# A nanobody at the surface of an iron-molybdenum cofactor biosynthesis domain

Our starting design is a 125-residue nanobody that rests its CDR2 and CDR3 loops against the strands and a neighbouring loop of a bacterial target, a dinitrogenase iron-molybdenum cofactor biosynthesis domain-containing protein. The structures we discuss are computer models, and every effect on binding is predicted from them rather than measured.

Here is the target: MRFAVPITDGKVSTHFGHCSHFALFDVDEATKAIVGREVIPSPGHQPGFLPAWLAEEGVSVVIASGMGSRARAIFNENHIEVVIGALGDDPEKVVLDYMKGELTTGDNICDH

And here is the starting nanobody: QVQLVESGGGSVQAGGSLRLSCAASGSTSSIKAMGWFRQAPGKEREGVAALIIAVGLPYYANSVKGRFTVSLDNAKNTVYLQMNSLKPEDTALYYCAASPKLRIREGEPEEYDYWGQGTQVTVSA

Predicted complex (target, then binder):
Amino acid sequence: MRFAVPITDGKVSTHFGHCSHFALFDVDEATKAIVGREVIPSPGHQPGFLPAWLAEEGVSVVIASGMGSRARAIFNENHIEVVIGALGDDPEKVVLDYMKGELTTGDNICDH
Amino acid sequence: QVQLVESGGGSVQAGGSLRLSCAASGSTSSIKAMGWFRQAPGKEREGVAALIIAVGLPYYANSVKGRFTVSLDNAKNTVYLQMNSLKPEDTALYYCAASPKLRIREGEPEEYDYWGQGTQVTVSA
Repeated sequence: MRFAVPITDGKVSTHFGHCSHFALFDVDEATKAIVGREVIPSPGHQPGFLPAWLAEEGVSVVIASGMGSRARAIFNENHIEVVIGALGDDPEKVVLDYMKGELTTGDNICDH
Repeated sequence: QVQLVESGGGSVQAGGSLRLSCAASGSTSSIKAMGWFRQAPGKEREGVAALIIAVGLPYYANSVKGRFTVSLDNAKNTVYLQMNSLKPEDTALYYCAASPKLRIREGEPEEYDYWGQGTQVTVSA
């Protein structure tokens, strides 16, 4: 399975749509291990475009600190799970913690 | 059109430290990523650590996390690898590599176009 985590200045971004890059993690579901990583530039702030674009990259899960309700709905339409309110700064750690059922989440900072 | 020169290799006892340097010259403005690879006798070349210059998120192989630190001095076009808590299994020929690509899988050798000649690191028990 493939995770996407929005990245700004080397850290998990505070807002999904305003990140500079996405860190893509390939995870083996049986071992729960990261087996690959690829960092790609964001195509820019287009909330309706990003879910379809990430679906084409093979993303099945997005982990973010915050995301607007419109973007969340379009992700769900594209069969991408959205994990909102992630509190960590380290993109790899939040993916590993999710896989272990240990990811701490808070409020969605982007609820309108 | 890019030359890479490694330095800082040598022999050290287990638990010791070494710092590798890699200076880039030539068409250095084309470089978008730099990294370190290693190859032990009878093994495949493997990624150790890397940076995509614009991102600021270092990549590390699982075997070196917490022990090795990659850093970049953009002004000198030089990438460094600080290797701490060295183990005998870290013994290898260490290569510096560079890529002009904006999108790479950082630990994969085929992503990199330019390679240094390598510097030997030997860690004795």

We number each chain sequentially, without an antibody scheme. In CDR2, Val55 and Leu57 lie against the target around its Gly10, and Tyr59 leans on target Arg37. CDR3 supplies charges: Arg103 pairs with target Glu38 and Glu57, Arg105 with target Asp26, and Glu106 with target Arg37. From the framework, Lys65 reaches target Glu92.

Each variant is built from, and compared with, the best design so far, which we call the baseline.

## The margin of CDR2

We begin with valine in place of the nanobody's Ile52. The substitution is predicted to be tolerated, with essentially no change, and the baseline keeps isoleucine. Both side chains only graze target Val39, so removing one carbon probably costs little.

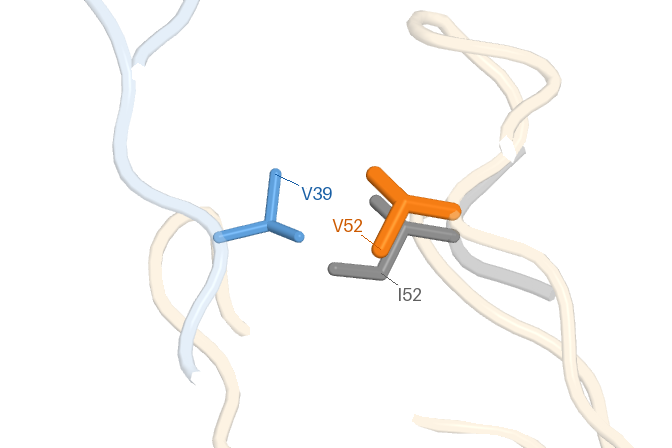
Valine (orange) in place of Ile52 (gray), with target Val39 in blue. Only one of the repeated predictions is pictured each time, with dashes for its possible hydrogen bonds; a bond that most other predictions lack is treated as absent in the text.

## The arginines of CDR3

Now consider phenylalanine in place of Arg105. Predicted binding is far weaker. The arginine forms a salt bridge with target Asp26 and lies against target Glu38, despite the like charge of target Arg2 nearby. The variant cannot be placed reliably, but we can infer that a neutral ring is a poor partner for those acids.

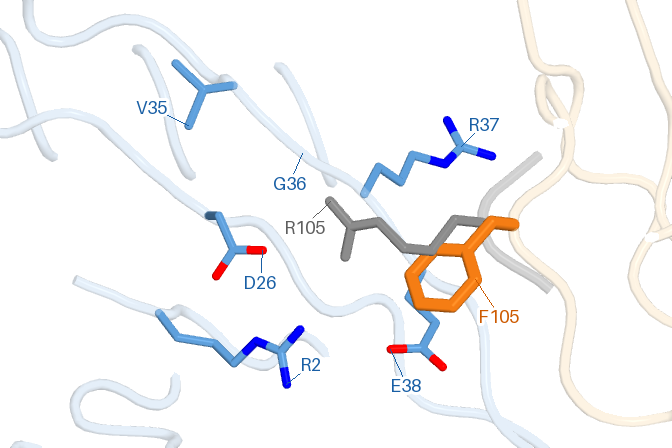
Phenylalanine in place of Arg105, with target residues including Arg2, Asp26 and Glu38.

With glycine in place of Arg105, predicted affinity is also much lower. The modelling settles on no trustworthy arrangement. Glycine cannot be too bulky, so the likelier problem is losing arginine's charge and reach, perhaps compounded by a looser loop.

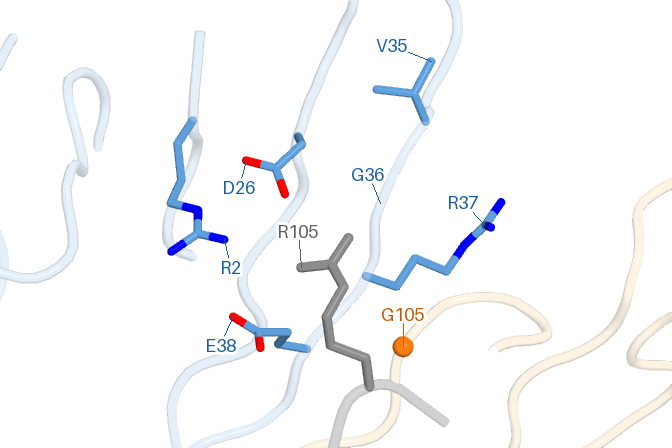
Glycine in place of Arg105, with target Arg2, Asp26 and the stretch from Val35 to Glu38.

Next comes aspartate in place of Arg103, which is predicted to be severely damaging. This arginine bridges to the target's Glu38 and Glu57 and rests on its Ile40. We have no dependable new contacts to inspect, but those glutamates would be expected to repel an acid.

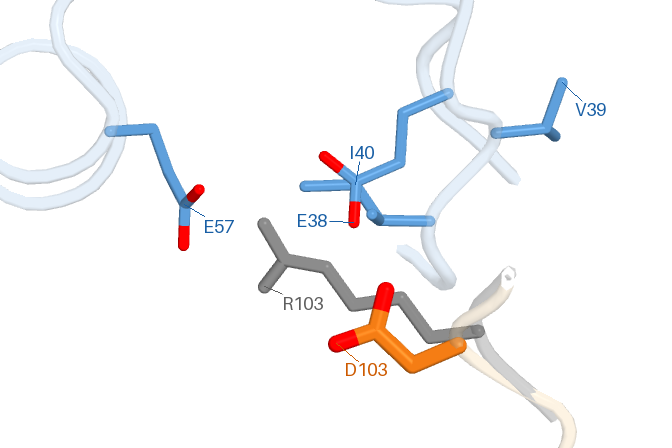
Aspartate in place of Arg103, overlaid on the earlier design's pose, with target Glu38, Ile40 and Glu57.

Glutamate in place of Arg103 likewise gives a far poorer predicted binder. Its position on the target is uncertain, and the extra length over aspartate apparently does not compensate for reversing the charge. Both arginines stay.

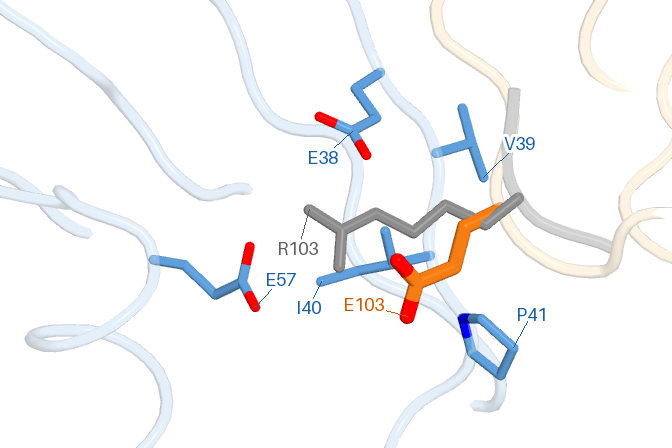
Glutamate in place of Arg103, with target residues including Glu38, Ile40 and Glu57.

## Around the target's Arg37

Back in CDR2, we have asparagine in place of Leu57. This is predicted to weaken binding greatly. Leucine nestles against the target's Gly10, Arg37 and Pro91, with a backbone hydrogen bond to that arginine. No convincing complex emerges with asparagine; plausibly, a polar amide cannot reproduce this hydrophobic packing.

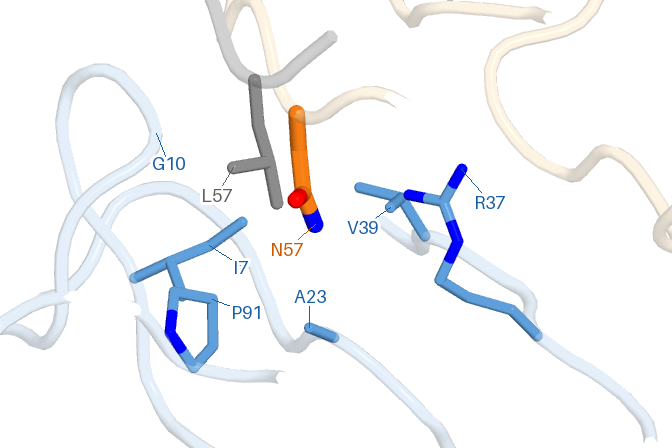
Asparagine in place of Leu57, with target residues including Gly10, Arg37 and Pro91.

What about arginine in place of Glu106 in CDR3? Predicted affinity is far lower. The glutamate makes a salt bridge with target Arg37, so the substitution would turn attraction into repulsion. That remains an inference, since the variant has no reliable placement, and our baseline is still the starting design.

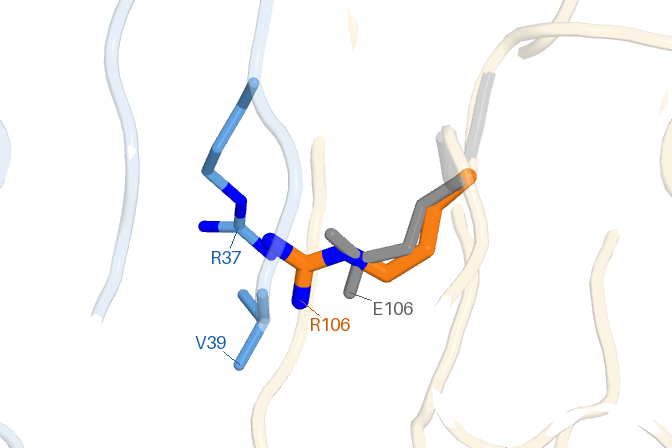
Arginine in place of Glu106, superimposed on the earlier design's pose, with target Arg37 and Val39.

Now take tryptophan in place of Tyr59 in CDR2. It is predicted to strengthen binding, and this variant becomes the baseline. Either ring lies against target Arg37, but the broader indole may suit the arginine's flat, positive group better.

The surroundings adjust too. Target Val39 loses its contact with nanobody Val55, but gains packing from Ile52 and a backbone-to-backbone hydrogen bond with Ile104. Nanobody Arg105 adds a salt bridge to target Glu38. The benefit may therefore be spread across both loops.

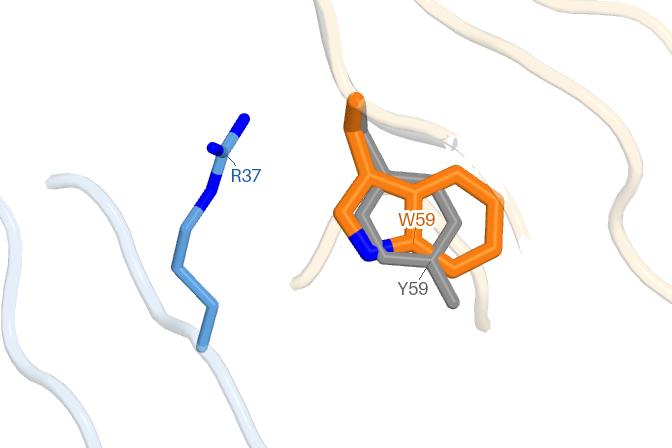
Tryptophan in place of Tyr59, beside target Arg37.

## Across both binding loops

With Trp59 carried forward, we look at leucine in place of Arg103. The substitution is predicted to be highly damaging, and the resulting geometry is unresolved. Leucine might imitate arginine's contact with target Ile40, but it cannot form the salt bridges to target Glu38 and Glu57. Hydrocarbon alone seems insufficient.

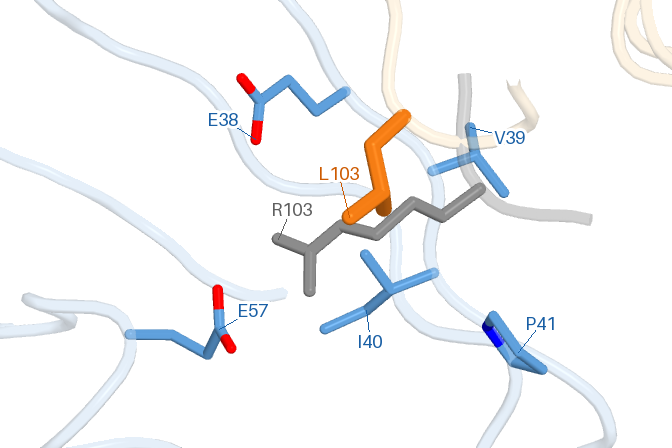
Leucine in place of Arg103, with target Glu38 through Pro41 and Glu57.

Histidine in place of Val55 makes a poorer predicted binder, so valine stays. Histidine preserves the backbone hydrogen bond with target Gly10 and the packing against target His21, and it reaches target Val39. Yet nanobody Ile52 and Ile104 lose their contacts with that valine, and Arg105 loses its salt bridge to target Glu38. The larger side chain may gain a contact at its neighbours' expense.

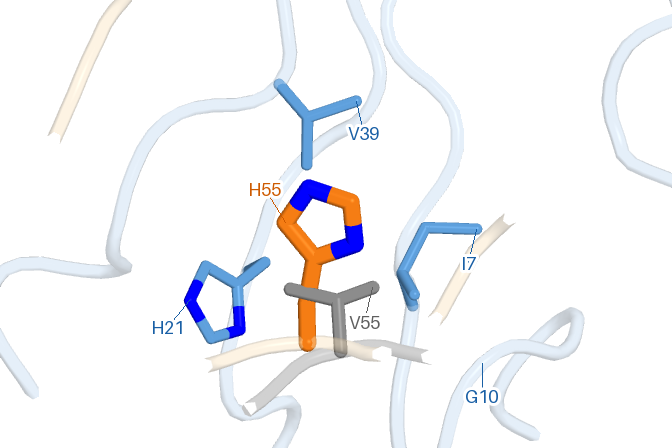
Histidine in place of Val55, with target Ile7, Gly10, His21 and Val39.

For glutamine in place of Leu57, predicted binding is weaker, and we keep leucine. Glutamine still touches target Gly10 and finds a hydrogen bond to target Asp90, but gives up packing against target Arg37 and Pro91. Nanobody Pro58 also loses its backbone hydrogen bond to that arginine. As with asparagine, an amide seems a poor exchange for nonpolar surface, although the penalty here is smaller.

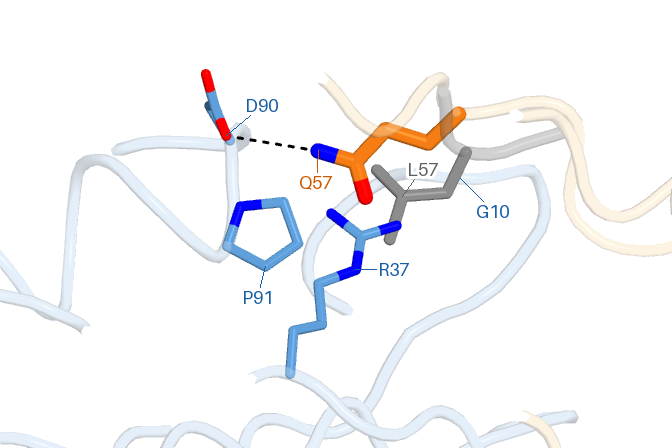
Glutamine in place of Leu57, with target Gly10, Arg37, Asp90 and Pro91.

Histidine in place of Arg105 is predicted to weaken binding, leaving the baseline unchanged. The ring lies against target Glu38 and hydrogen-bonds to it, but the salt bridges to that residue and to target Asp26 disappear. A shorter, mostly neutral side chain appears to do only part of arginine's job.

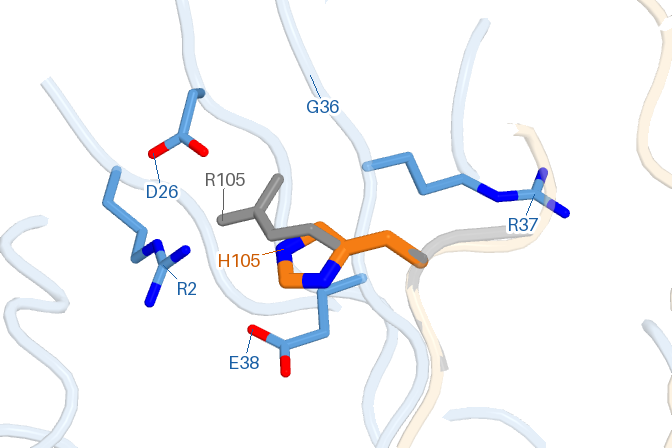
Histidine in place of Arg105, with target residues including Arg2, Asp26 and Glu38.

The next variant carries two substitutions: serine in place of Gly56 in CDR2, and aspartate in place of Gly107 in CDR3. Together they are predicted to be advantageous, and both join the baseline. Position 56 only brushes target Gly10 before and after, while position 107 has no persistent target contact in either form.

Nearby, nanobody Val55 gains packing against target Ile7 and Thr8, and Leu57 trades target Pro91 for Val39. Replacing flexible glycines may steady the loops, but we cannot credit either substitution alone.

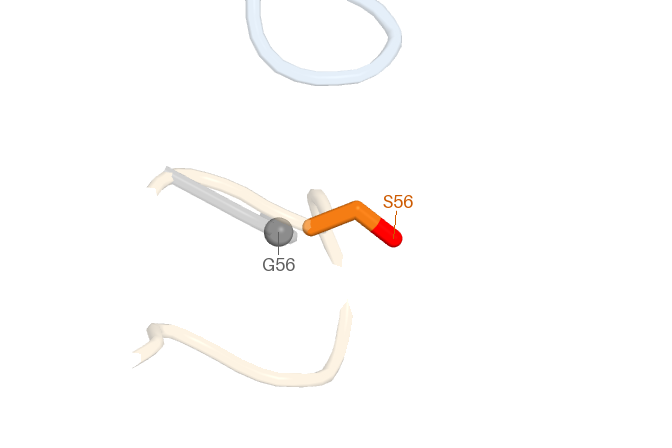
Serine in place of Gly56, with no target residue near enough to be drawn.

From this baseline, tryptophan in place of Arg103 gives much lower predicted affinity and is set aside. There is no credible bound arrangement to examine. The indole offers ample surface for target Ile40, but presumably cannot replace the positive charge that pairs with target Glu38 and Glu57.

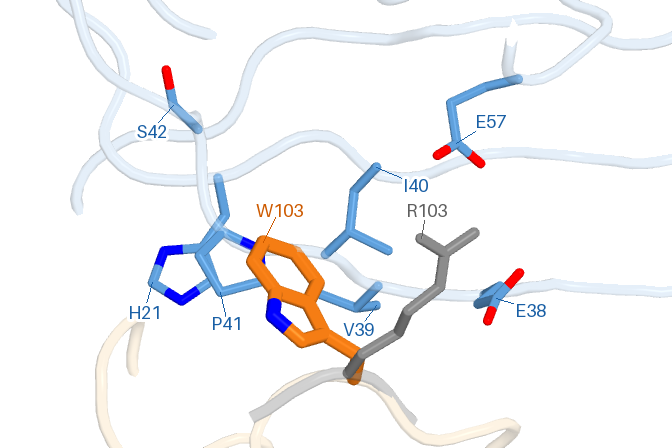
Tryptophan in place of Arg103, laid onto the earlier design's pose, with target residues including Glu38, Ile40 and Glu57.

## Beside the target's His21

We turn to glutamate in place of Ala54 in CDR2. Predicted binding is stronger, and we carry this variant forward. Alanine scarcely reaches target His21, whereas glutamate settles against it, although nanobody Arg103 loses its packing against target Glu38. Added reach probably helps, and the acid may suit histidine's polar ring, though no salt bridge appears.

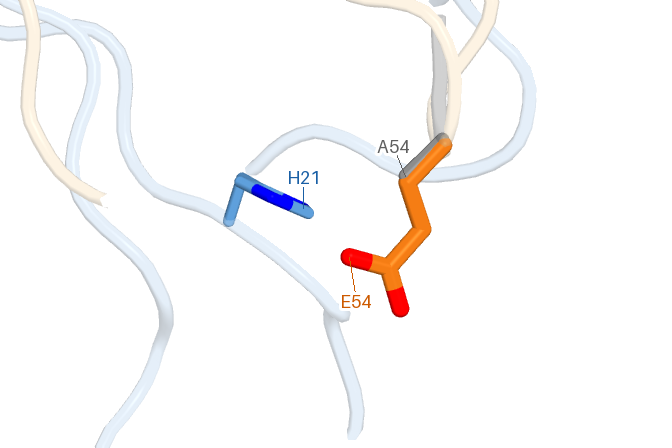
Glutamate in place of Ala54, beside target His21.

With lysine in place of that new Glu54, we get a far poorer predicted binder, so glutamate stays. Lysine makes no lasting contact with His21 or any other target residue. Nanobody Val55 lets go of target Thr8, and Leu57 shifts from target Ile7 and Val39 back to Pro91. Since lysine is also long, the comparison suggests that charge matters as well as reach.

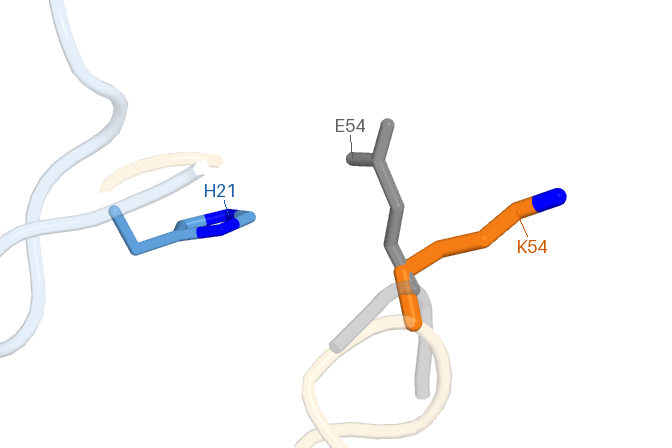
Lysine in place of Glu54, with target His21.

## The whole interface

The best design overall carries Glu54, Ser56, Trp59 and Asp107. It is a far better predicted binder than the starting nanobody, and its interface is modelled with confidence.

Here is its sequence: QVQLVESGGGSVQAGGSLRLSCAASGSTSSIKAMGWFRQAPGKEREGVAALIIEVSLPWYANSVKGRFTVSLDNAKNTVYLQMNSLKPEDTALYYCAASPKLRIREDEPEEYDYWGQGTQVTVSA

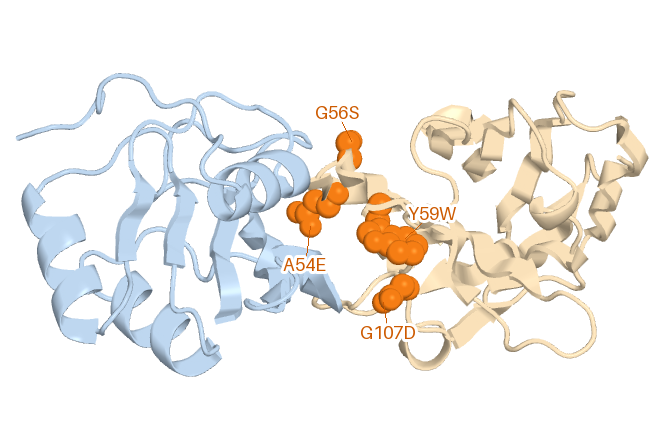
The final complex, with the target pale blue, the nanobody pale orange and the side chains that differ from the start as orange spheres.

So what does this target want from a binder? In CDR3, the predictions favor complementary charges: arginine at 103 for target Glu38 and Glu57, arginine at 105 for target Asp26 and Glu38, and glutamate at 106 for target Arg37. Between the arginines, the backbone of Ile104 pairs with that of target Val39.

In CDR2, they favor glutamate at 54 against target His21, compact valine at 55, nonpolar leucine at 57, and tryptophan at 59 against target Arg37. Serine at 56 and aspartate at 107 are supported only as a pair, and position 52 accepts isoleucine or valine, at least in the starting design.

The predictions argue against neutral or acidic replacements for Arg103, neutral ones for Arg105, positive charge at 54 or 106, histidine at 55, and amides at 57. They also favor judging any new contact by what happens to those around it.